Designing a minibinder for a bacterial ArsR family transcriptional regulator

How does a small protein cover a greasy surface that has charges scattered along it? That is the problem posed by our target, a bacterial ArsR family transcriptional regulator. Its site is largely helical, with leucines, methionines and isoleucines lying beside arginines, lysines and acidic residues. Covering a nonpolar group releases water favorably, but covering a charge is costly unless it finds a partner.

Here is the target sequence: MTDMITMISHLNAKMKFLRGVAERTRLNILLTLREGEKTVNDITTLTGGTQSNISQHLACLKGCGIISRRQEGKYCYYALSGPHMLDFLNMLDVLMDEIGCDVACCGMNASLVPGEKDEQEA

And here is the starting design, a minibinder of 74 residues: SMAALKQQYYDTLESMITELKGMIADLANDDDPGSRAMWVILTLFLRQAKRDRKQAVRMMAEHARERARTGTPD

The two are predicted to dock like this:
């Protein structure tokens, strides 16, 4: 039925988005931008990478529409594209405090943490 | 057919679950804030996908029982 086709399409769209943002350097860049726009130098310092590598990730994020670029004088500033991305990143902070990598908050299997030796919640 | 669509939905969820597990594994060696944050969201997506897979199995079983009871072709 059309409901099943829509459900399948929605799953595929979710994964496409997650593949786009689920890279550790890109995630770190996005987290540094929560507090406001930053230059490539600022982002590089905060994330600890190389400027060349950070610039490549910024181009990818910009090309996907996740961040925007604004030039003011001789500096280029990068920012989150809109408030929805900021809200998403802020929610991750809240959830990190609640869930943690070794603690099952909902009774889910702790073996979801790769390499962890934790037992099932019981 | 409805049975084929339900099977495709299940197969899509199974693929999603496998990929989410791999993405989580790729992040587990990293202790930076971005990796930890994404571990949380991927884990929540994985939990939901597993619940949806259970429901898909129930939907397929109910559809099969419905067909058997009514003699309706797929």
């Amino acid at each position: 039925m059309t409901d099943m086709i829509t459900m399948i399409s929605h799953l595929n769209a979710k994964m496409k988005f997650l593949r786009g943002v689920a890279e550790r350097t890109r995630l770190n860049i996005l987290l540094t931008l929560r507090e406001g726009e930053k230059t490539v130098n600022d982002i590089t310092t905060l994330t600890g990478g190389t400027q060349s590598n950070i610039s490549q990730h910024l181009a990818c994020l910009k090309g996907c529409g996740i961040i925007s670029r604004r030039q003011e004088g001789k500096y280029c500033y990068y920012a989150l594209s809109g408030p929805h991305m900021l809200d998403f990143l802020n929610m991750l902070d809240v959830l990190m405090d609640e869930i943690g990598c070794d603690v099952a908050c909902c009774g889910m299997n702790a073996s979801l943490v790769p390499g962890e030796k934790d037992e099932q919640e019981a | 057919s409805m049975a084929a669509l339900k099977q495709q939905y299940y197969d899509t969820l199974e693929s999603m679950i496998t990929e989410l597990k791999g993405m989580i594994a790729d992040l587990a060696n990293d202790d930076d804030p971005g990796s930890r944050a994404m571990w949380v969201i991927l884990t929540l997506f994985l939990r939901q996908a597993k619940r949806d897979r259970k429901q898909a199995v129930r939907m397929m079983a109910e559809h099969a029982r419905e067909r058997a009871r009514t003699g309706t072709p797929d």

The binder meets the target with two helices and the loop between them. We go through a ranked series of mutants, each made from the running best and compared with it. Every structure and every verdict on binding here comes from prediction, and none from measurement.

Mutant 1. Leu13→Asp, in the binder's first helix, is predicted to diminish binding sharply. The leucine rests against target Leu11, whereas with aspartate the binder has no reliable placement on the target. The likely reason is that a short, charged side chain needs water, and a neighboring leucine offers nothing to replace it. The starting design remains the running best.

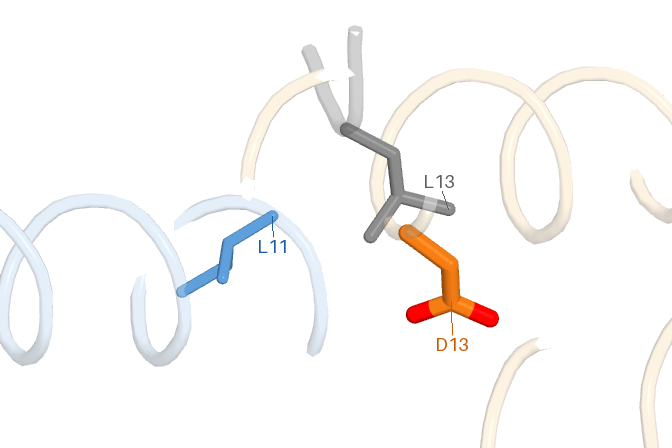
Binder Leu13→Asp beside target Leu11, with the old side chain in gray, the new one in orange and the target in blue. Only one of the repeated predictions is pictured each time, with dashes for its possible hydrogen bonds; the discussion ignores those that don't recur across predictions.

Mutant 2. With Lys50→Gln, in the second helix, predicted binding is essentially unchanged. Neither side chain keeps a steady hold on the target, so the positive charge seems to contribute little in this pose. Elsewhere, binder Glu19 loses its close packing with target Arg19. We keep the lysine.

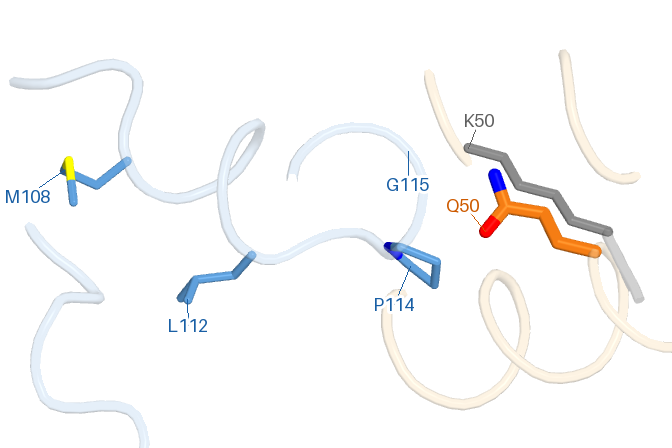
Binder Lys50→Gln, shown with target Met108, Leu112, Pro114 and Gly115.

Mutant 3. Leu42→Phe, also in the second helix, leaves predicted binding about level. Leucine touches target Leu18, and the larger ring reaches target Ala22 as well. Binder Lys21 gains a salt bridge to target Glu116, but binder Met23 parts from target Leu18, among other changes. There appears to be room for a ring without any net benefit, so leucine stays.

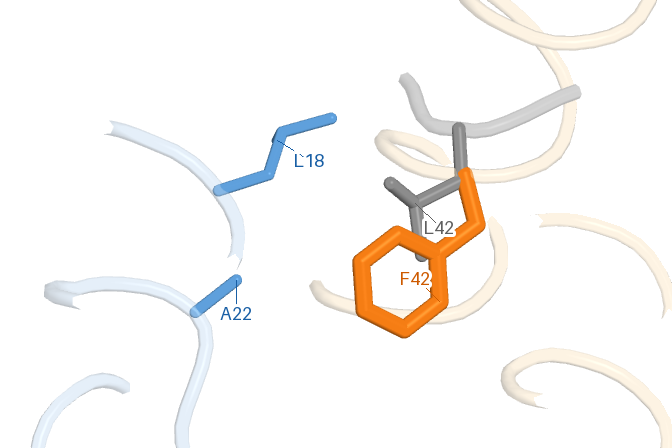
Binder Leu42→Phe with target Leu18 and Ala22.

Mutant 4. Back in the first helix, Lys6→Thr makes no real difference to predicted binding. Both residues lie against target Met4. Lysine presumably makes that contact through its hydrocarbon stem, a job that threonine's methyl group can also do. The mutation is not carried forward.

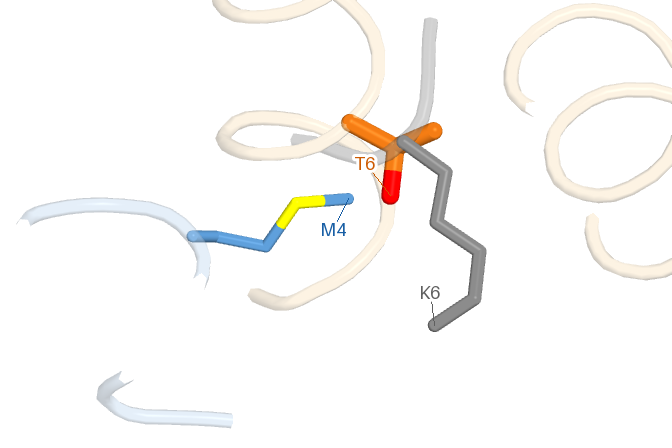
Binder Lys6→Thr next to target Met4.

Mutant 5. For Met23→Tyr, late in the first helix, the prediction is much the same binding as before. Methionine sits against target Leu18 and Ala22, while tyrosine only grazes target Arg19, and binder Leu20 also comes away from target Met15. We might expect a penalty, and the contacts do not explain its absence. Methionine is retained.

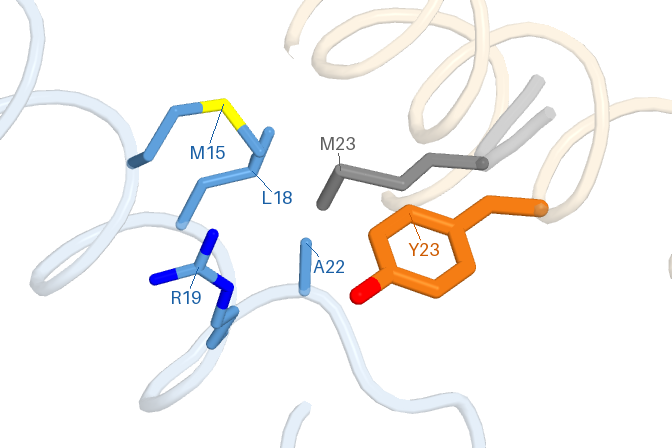
Binder Met23→Tyr among target Met15, Leu18, Arg19 and Ala22.

Mutant 6. Ala25→Tyr, a little further along that helix, is predicted to be neutral for binding. Neither residue engages the target consistently, so the added ring seems to have nothing to cover. In the binder's second helix, Trp39 picks up target Val103 while Val40 lets go of target Leu95. We continue with the starting design.

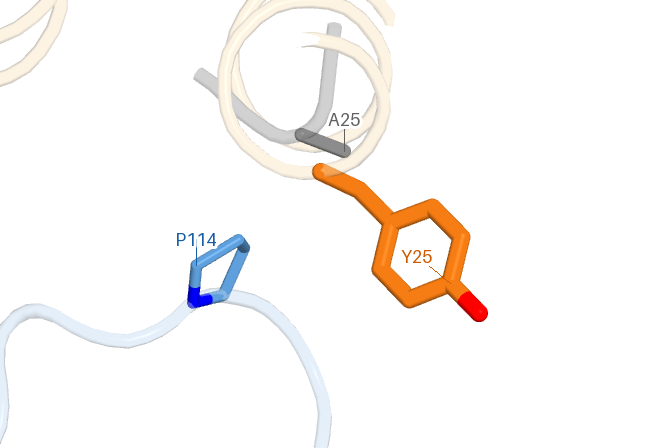
Binder Ala25→Tyr, shown with target Pro114.

Mutant 7. Tyr9→Gln, in the first helix, is predicted to diminish binding severely. The tyrosine nestles among target Met4, Met7, Ile8 and Leu11, and with glutamine no dependable arrangement of the complex emerges. A broad ring can span neighboring turns of a nonpolar helix, and a smaller, flexible amide probably cannot stand in for it. Tyrosine stays.

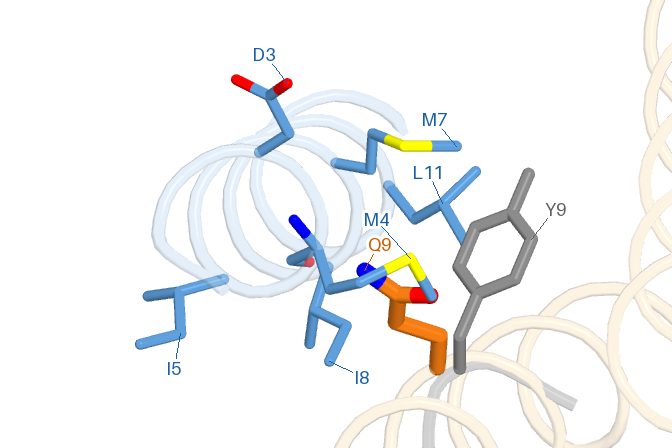
Binder Tyr9→Gln laid onto the earlier design's pose, with target Met4, Met7, Ile8 and Leu11 among the residues drawn.

Mutant 8. Met38→Ile, in the second helix, is predicted to boost binding. Methionine contacts target Val21, Ala22 and Leu27; with isoleucine the binder shifts, and the position meets target Ala22, Glu23 and Arg24. Binder Lys21 gains a salt bridge to target Glu121, although binder Glu19 and Met23 give up some packing. Isoleucine is still nonpolar but has less flexibility to lose on binding, which may help, as may the new seating. This mutant becomes the running best.

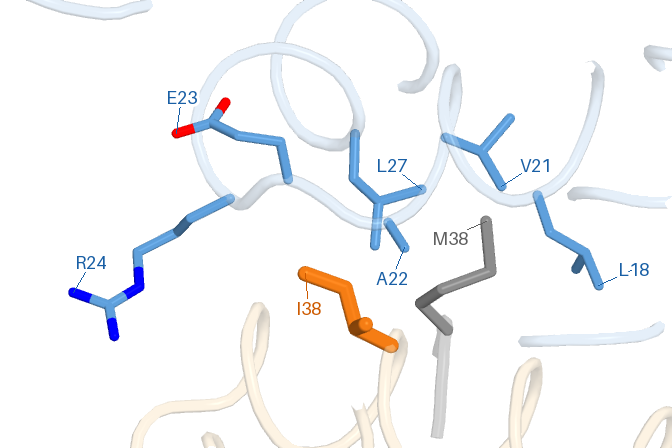
Binder Met38→Ile with target Val21, Ala22, Glu23, Arg24 and Leu27.

Mutant 9. Next door, Trp39→Tyr has little effect on predicted binding. In the running best the tryptophan leans on target Leu112, whereas tyrosine finds no lasting partner. The pose moves and contacts are traded: binder Met16, for example, leaves target Lys14 for target Leu11, and binder Met23 regains target Leu18. These adjustments may offset the loss. We keep tryptophan.

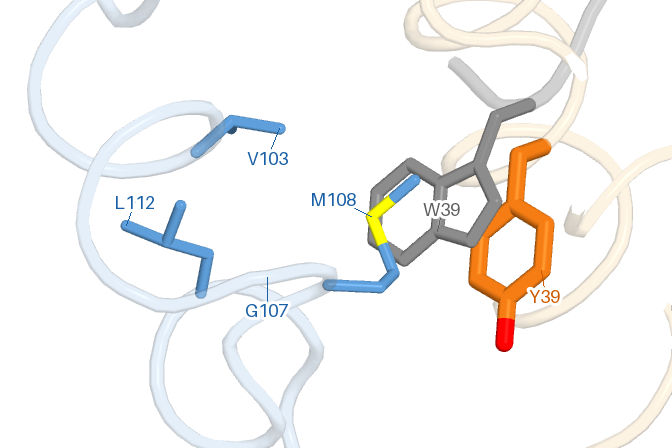
Binder Trp39→Tyr with target Val103, Gly107, Met108 and Leu112.

Mutant 10. Ile41→Lys, in the same helix, is predicted to diminish binding greatly. Isoleucine fits into a nonpolar cluster formed by target Val21, Phe88 and Leu92. Lysine touches target Leu95 instead, and the binder changes position. Burying an ammonium group in that cluster would be expensive, which plausibly explains why the lysine does not occupy it. The mutation is dropped.

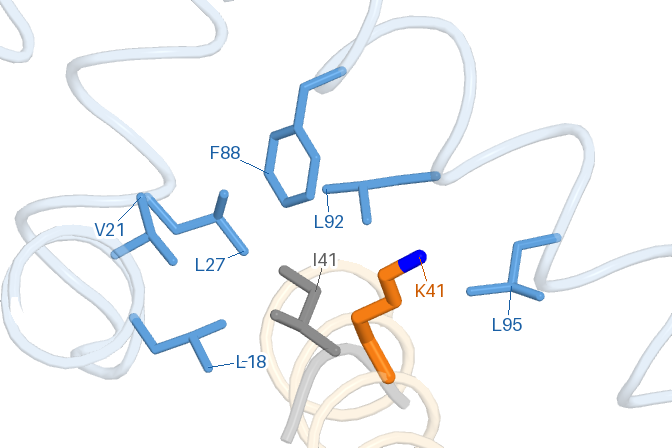
Binder Ile41→Lys among target Val21, Phe88, Leu92 and Leu95.

Mutant 11. After Arg51→Met, further along the second helix, predicted binding holds steady. Arginine forms a salt bridge with target Glu116, while methionine makes no persistent contact, and the bridge from binder Lys21 to target Glu121 also disappears. Such pairs may be worth little near the target's tail, where water could compete for both charges. Arginine remains.

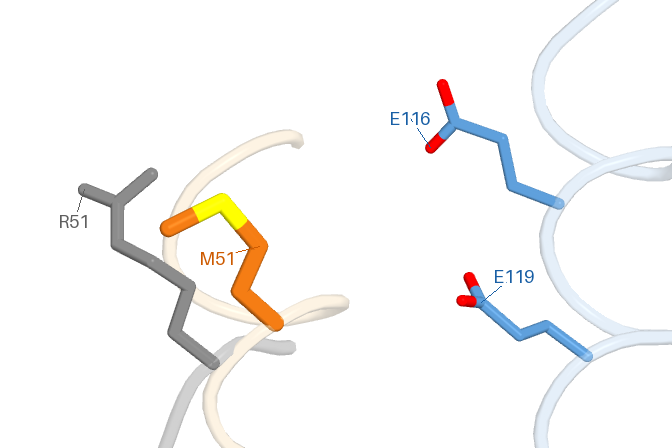
Binder Arg51→Met with target Glu116 and Glu119.

Mutant 12. Glu19→Leu, in the first helix, is predicted to diminish binding. The glutamate both lies against target Met15 and forms a salt bridge with target Arg19. Leucine touches the same residues but cannot answer the charge, and binder Leu20 loses its contact with target Met15. This salt bridge, at the edge of a nonpolar patch, seems to matter more than those lost in the previous mutant. We keep glutamate.

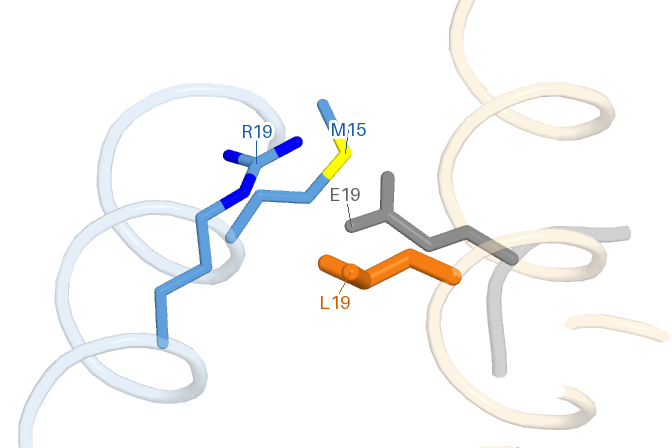
Binder Glu19→Leu beside target Met15 and Arg19.

Mutant 13. At the start of the second helix comes Pro33→Arg, which is predicted to boost binding. Proline only brushes target Met96. Arginine lies along that methionine and forms a salt bridge with target Asp97, so both its hydrocarbon stem and its charged tip appear to be useful. The bridge from binder Lys21 to target Glu121 is lost once more. The running best now carries Pro33→Arg/Met38→Ile.

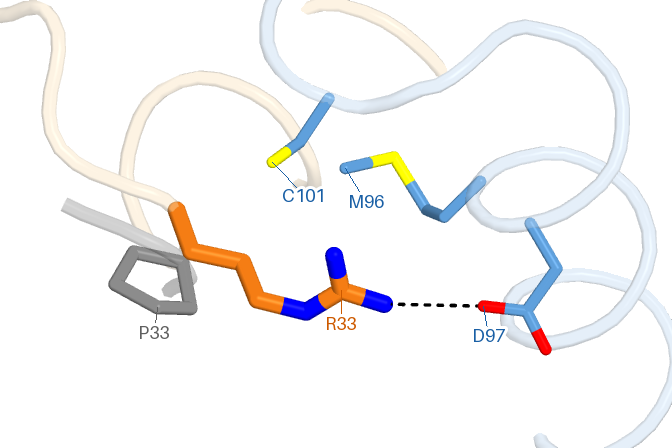
Binder Pro33→Arg with target Met96, Asp97 and Cys101.

Mutant 14. Lys50→Arg revisits a second-helix position, and predicted binding hardly moves. Here the lysine skims target Pro114 and Asp118, while arginine settles against that aspartate in a salt bridge. Glutamine was neutral earlier too, so neither removing the charge nor pairing it seems to count for much at this position. The running best is unchanged.

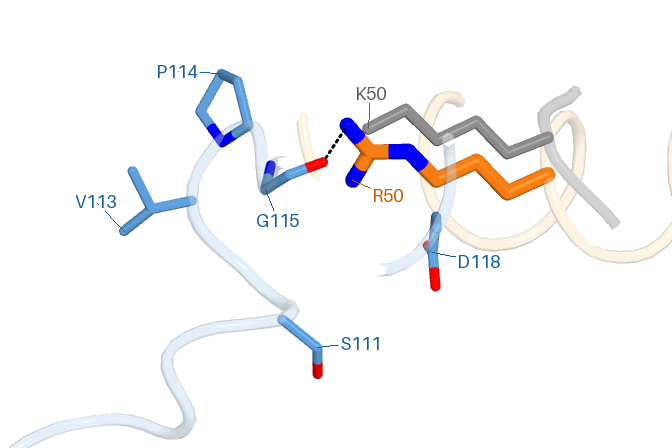
Binder Lys50→Arg with target Val113, Pro114, Gly115 and Asp118.

Mutant 15. Leu5→Phe, near the start of the first helix, is predicted neither to boost nor to diminish binding appreciably. Leucine covers target Met4 and Ile5, and the ring extends to target Met1 as well. Among several changes elsewhere, binder Lys6 loses target Met4. Chain ends are often mobile, so the extra reach may be worth little. Leucine is kept.

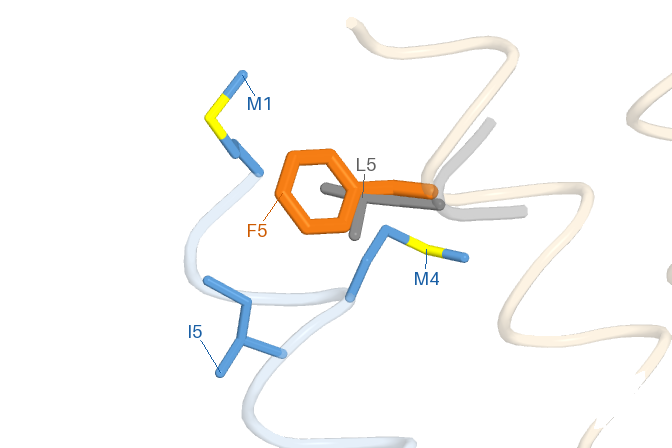
Binder Leu5→Phe beside target Met1, Met4 and Ile5.

Mutant 16. With Phe45→Thr, in the second helix, the prediction is a boost in binding. The ring presses on target Lys14 and Leu18, which threonine scarcely reaches. Meanwhile binder Met16 moves from target Lys14 to target Leu11, binder Met23 gains target Leu18 and Arg19, and binder Ile38 leaves target Glu23 and Arg24. Threonine's own contacts do not explain the gain; perhaps removing the bulky ring lets the first helix settle more comfortably. The running best becomes Pro33→Arg/Met38→Ile/Phe45→Thr.

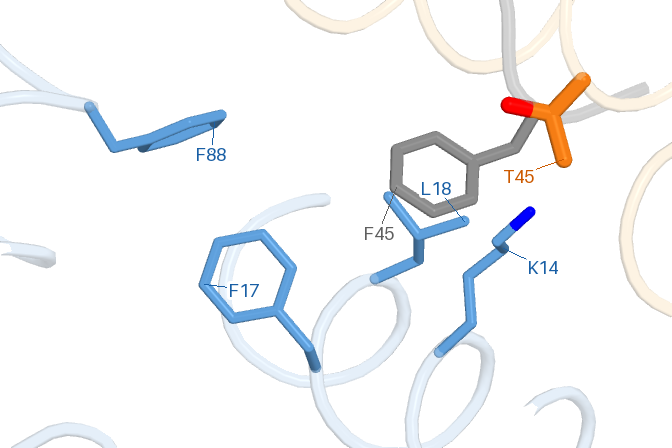
Binder Phe45→Thr with target Lys14, Phe17, Leu18 and Phe88.

Mutant 17. Nearby, Thr43→Phe leaves predicted binding roughly where it is. Either side chain rests on target Leu112, so the ring finds no new partner, and binder Val40 slips away from target Ile99. The small residue apparently supplies what this spot can use, and we keep it.

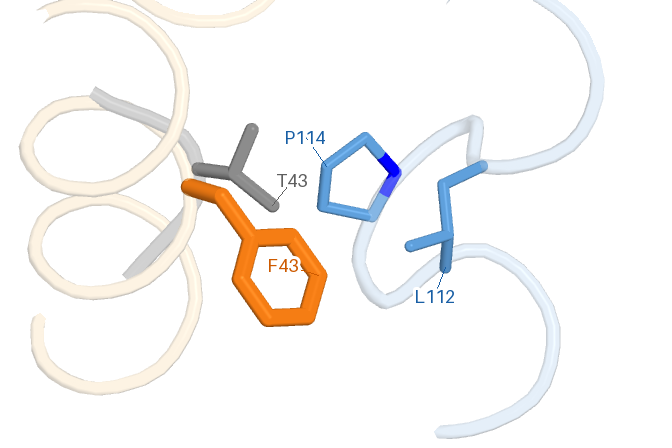
Binder Thr43→Phe with target Leu112 and Pro114.

Mutant 18. Leu20→Lys, in the first helix, is predicted to diminish binding by a wide margin. Lysine still touches target Met15, as leucine does, but packing is lost elsewhere: binder Leu5, Ile38 and Val40 part from target Met4, Val21 and Leu95, respectively. A charge in these nonpolar surroundings probably unsettles the fit of both helices, even though the local contact survives. Leucine stays.

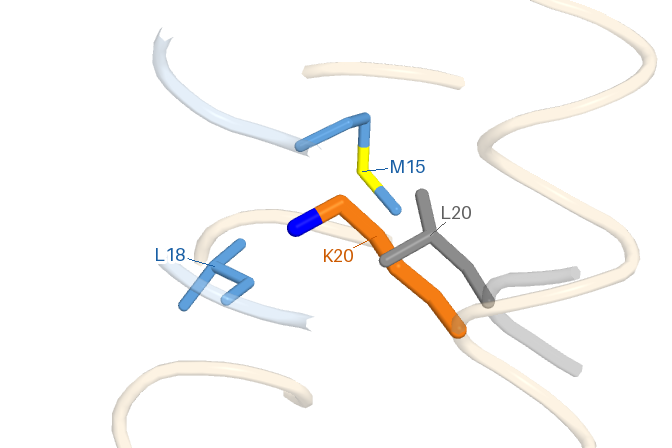
Binder Leu20→Lys beside target Met15 and Leu18.

Mutant 19. Lys54→Met, in the second helix, brings no appreciable change in predicted binding. Lysine touches Ala122 at the very end of the target, while methionine has no stable contact, and binder Val40 loses target Val103. The target's tail again seems to contribute little. The mutation is not adopted.

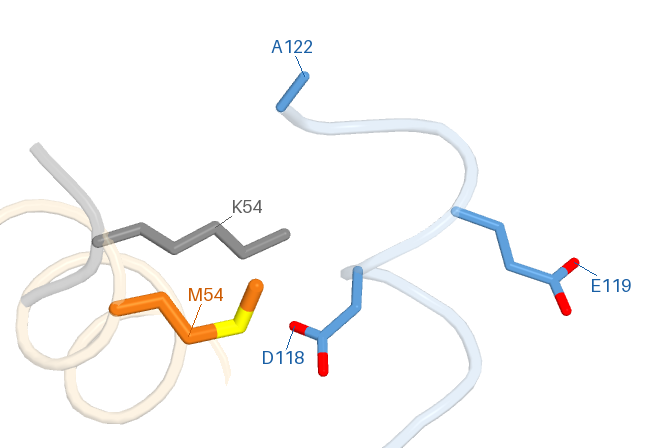
Binder Lys54→Met with target Asp118, Glu119 and Ala122.

The best design of the series is therefore Pro33→Arg/Met38→Ile/Phe45→Thr, a combination predicted to boost binding greatly over the start, with a confidently modelled interface.

Here is its sequence: SMAALKQQYYDTLESMITELKGMIADLANDDDRGSRAIWVILTLTLRQAKRDRKQAVRMMAEHARERARTGTPD

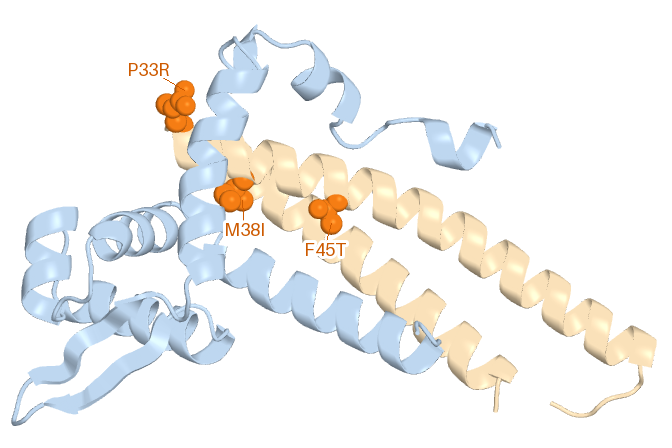
The whole final complex, with the target in pale blue, the binder in pale orange and the side chains that differ from the start as orange spheres.

So what does this target want from a binder? Above all, the predictions favor a nonpolar face shared between the two helices. On the first, they favor an aromatic Tyr9 against target Met4, Met7, Ile8 and Leu11, with binder Leu13 on target Leu11 and binder Leu20 on target Met15. On the second, they favor branched hydrocarbon side chains: in the final complex, binder Ile38 meets target Val21, Ala22, Phe88 and Leu92, and binder Ile41 meets target Phe88 and Leu95.

Around that face, the predictions favor charged residues that pair up right beside nonpolar packing. Binder Glu19 does this with target Arg19 and Met15, and binder Arg33 with target Asp97 and Met96. Charges facing the target's tail, at binder positions 50, 51 and 54, make little predicted difference.

Bulk alone earns nothing in these predictions. New aromatic rings at binder positions 5, 23, 25, 42 and 43 are merely tolerated, and at position 45 the small threonine is favored over phenylalanine. What the predictions most clearly say to avoid is a polar or charged side chain in place of the binder's Tyr9, Leu13, Leu20 or Ile41.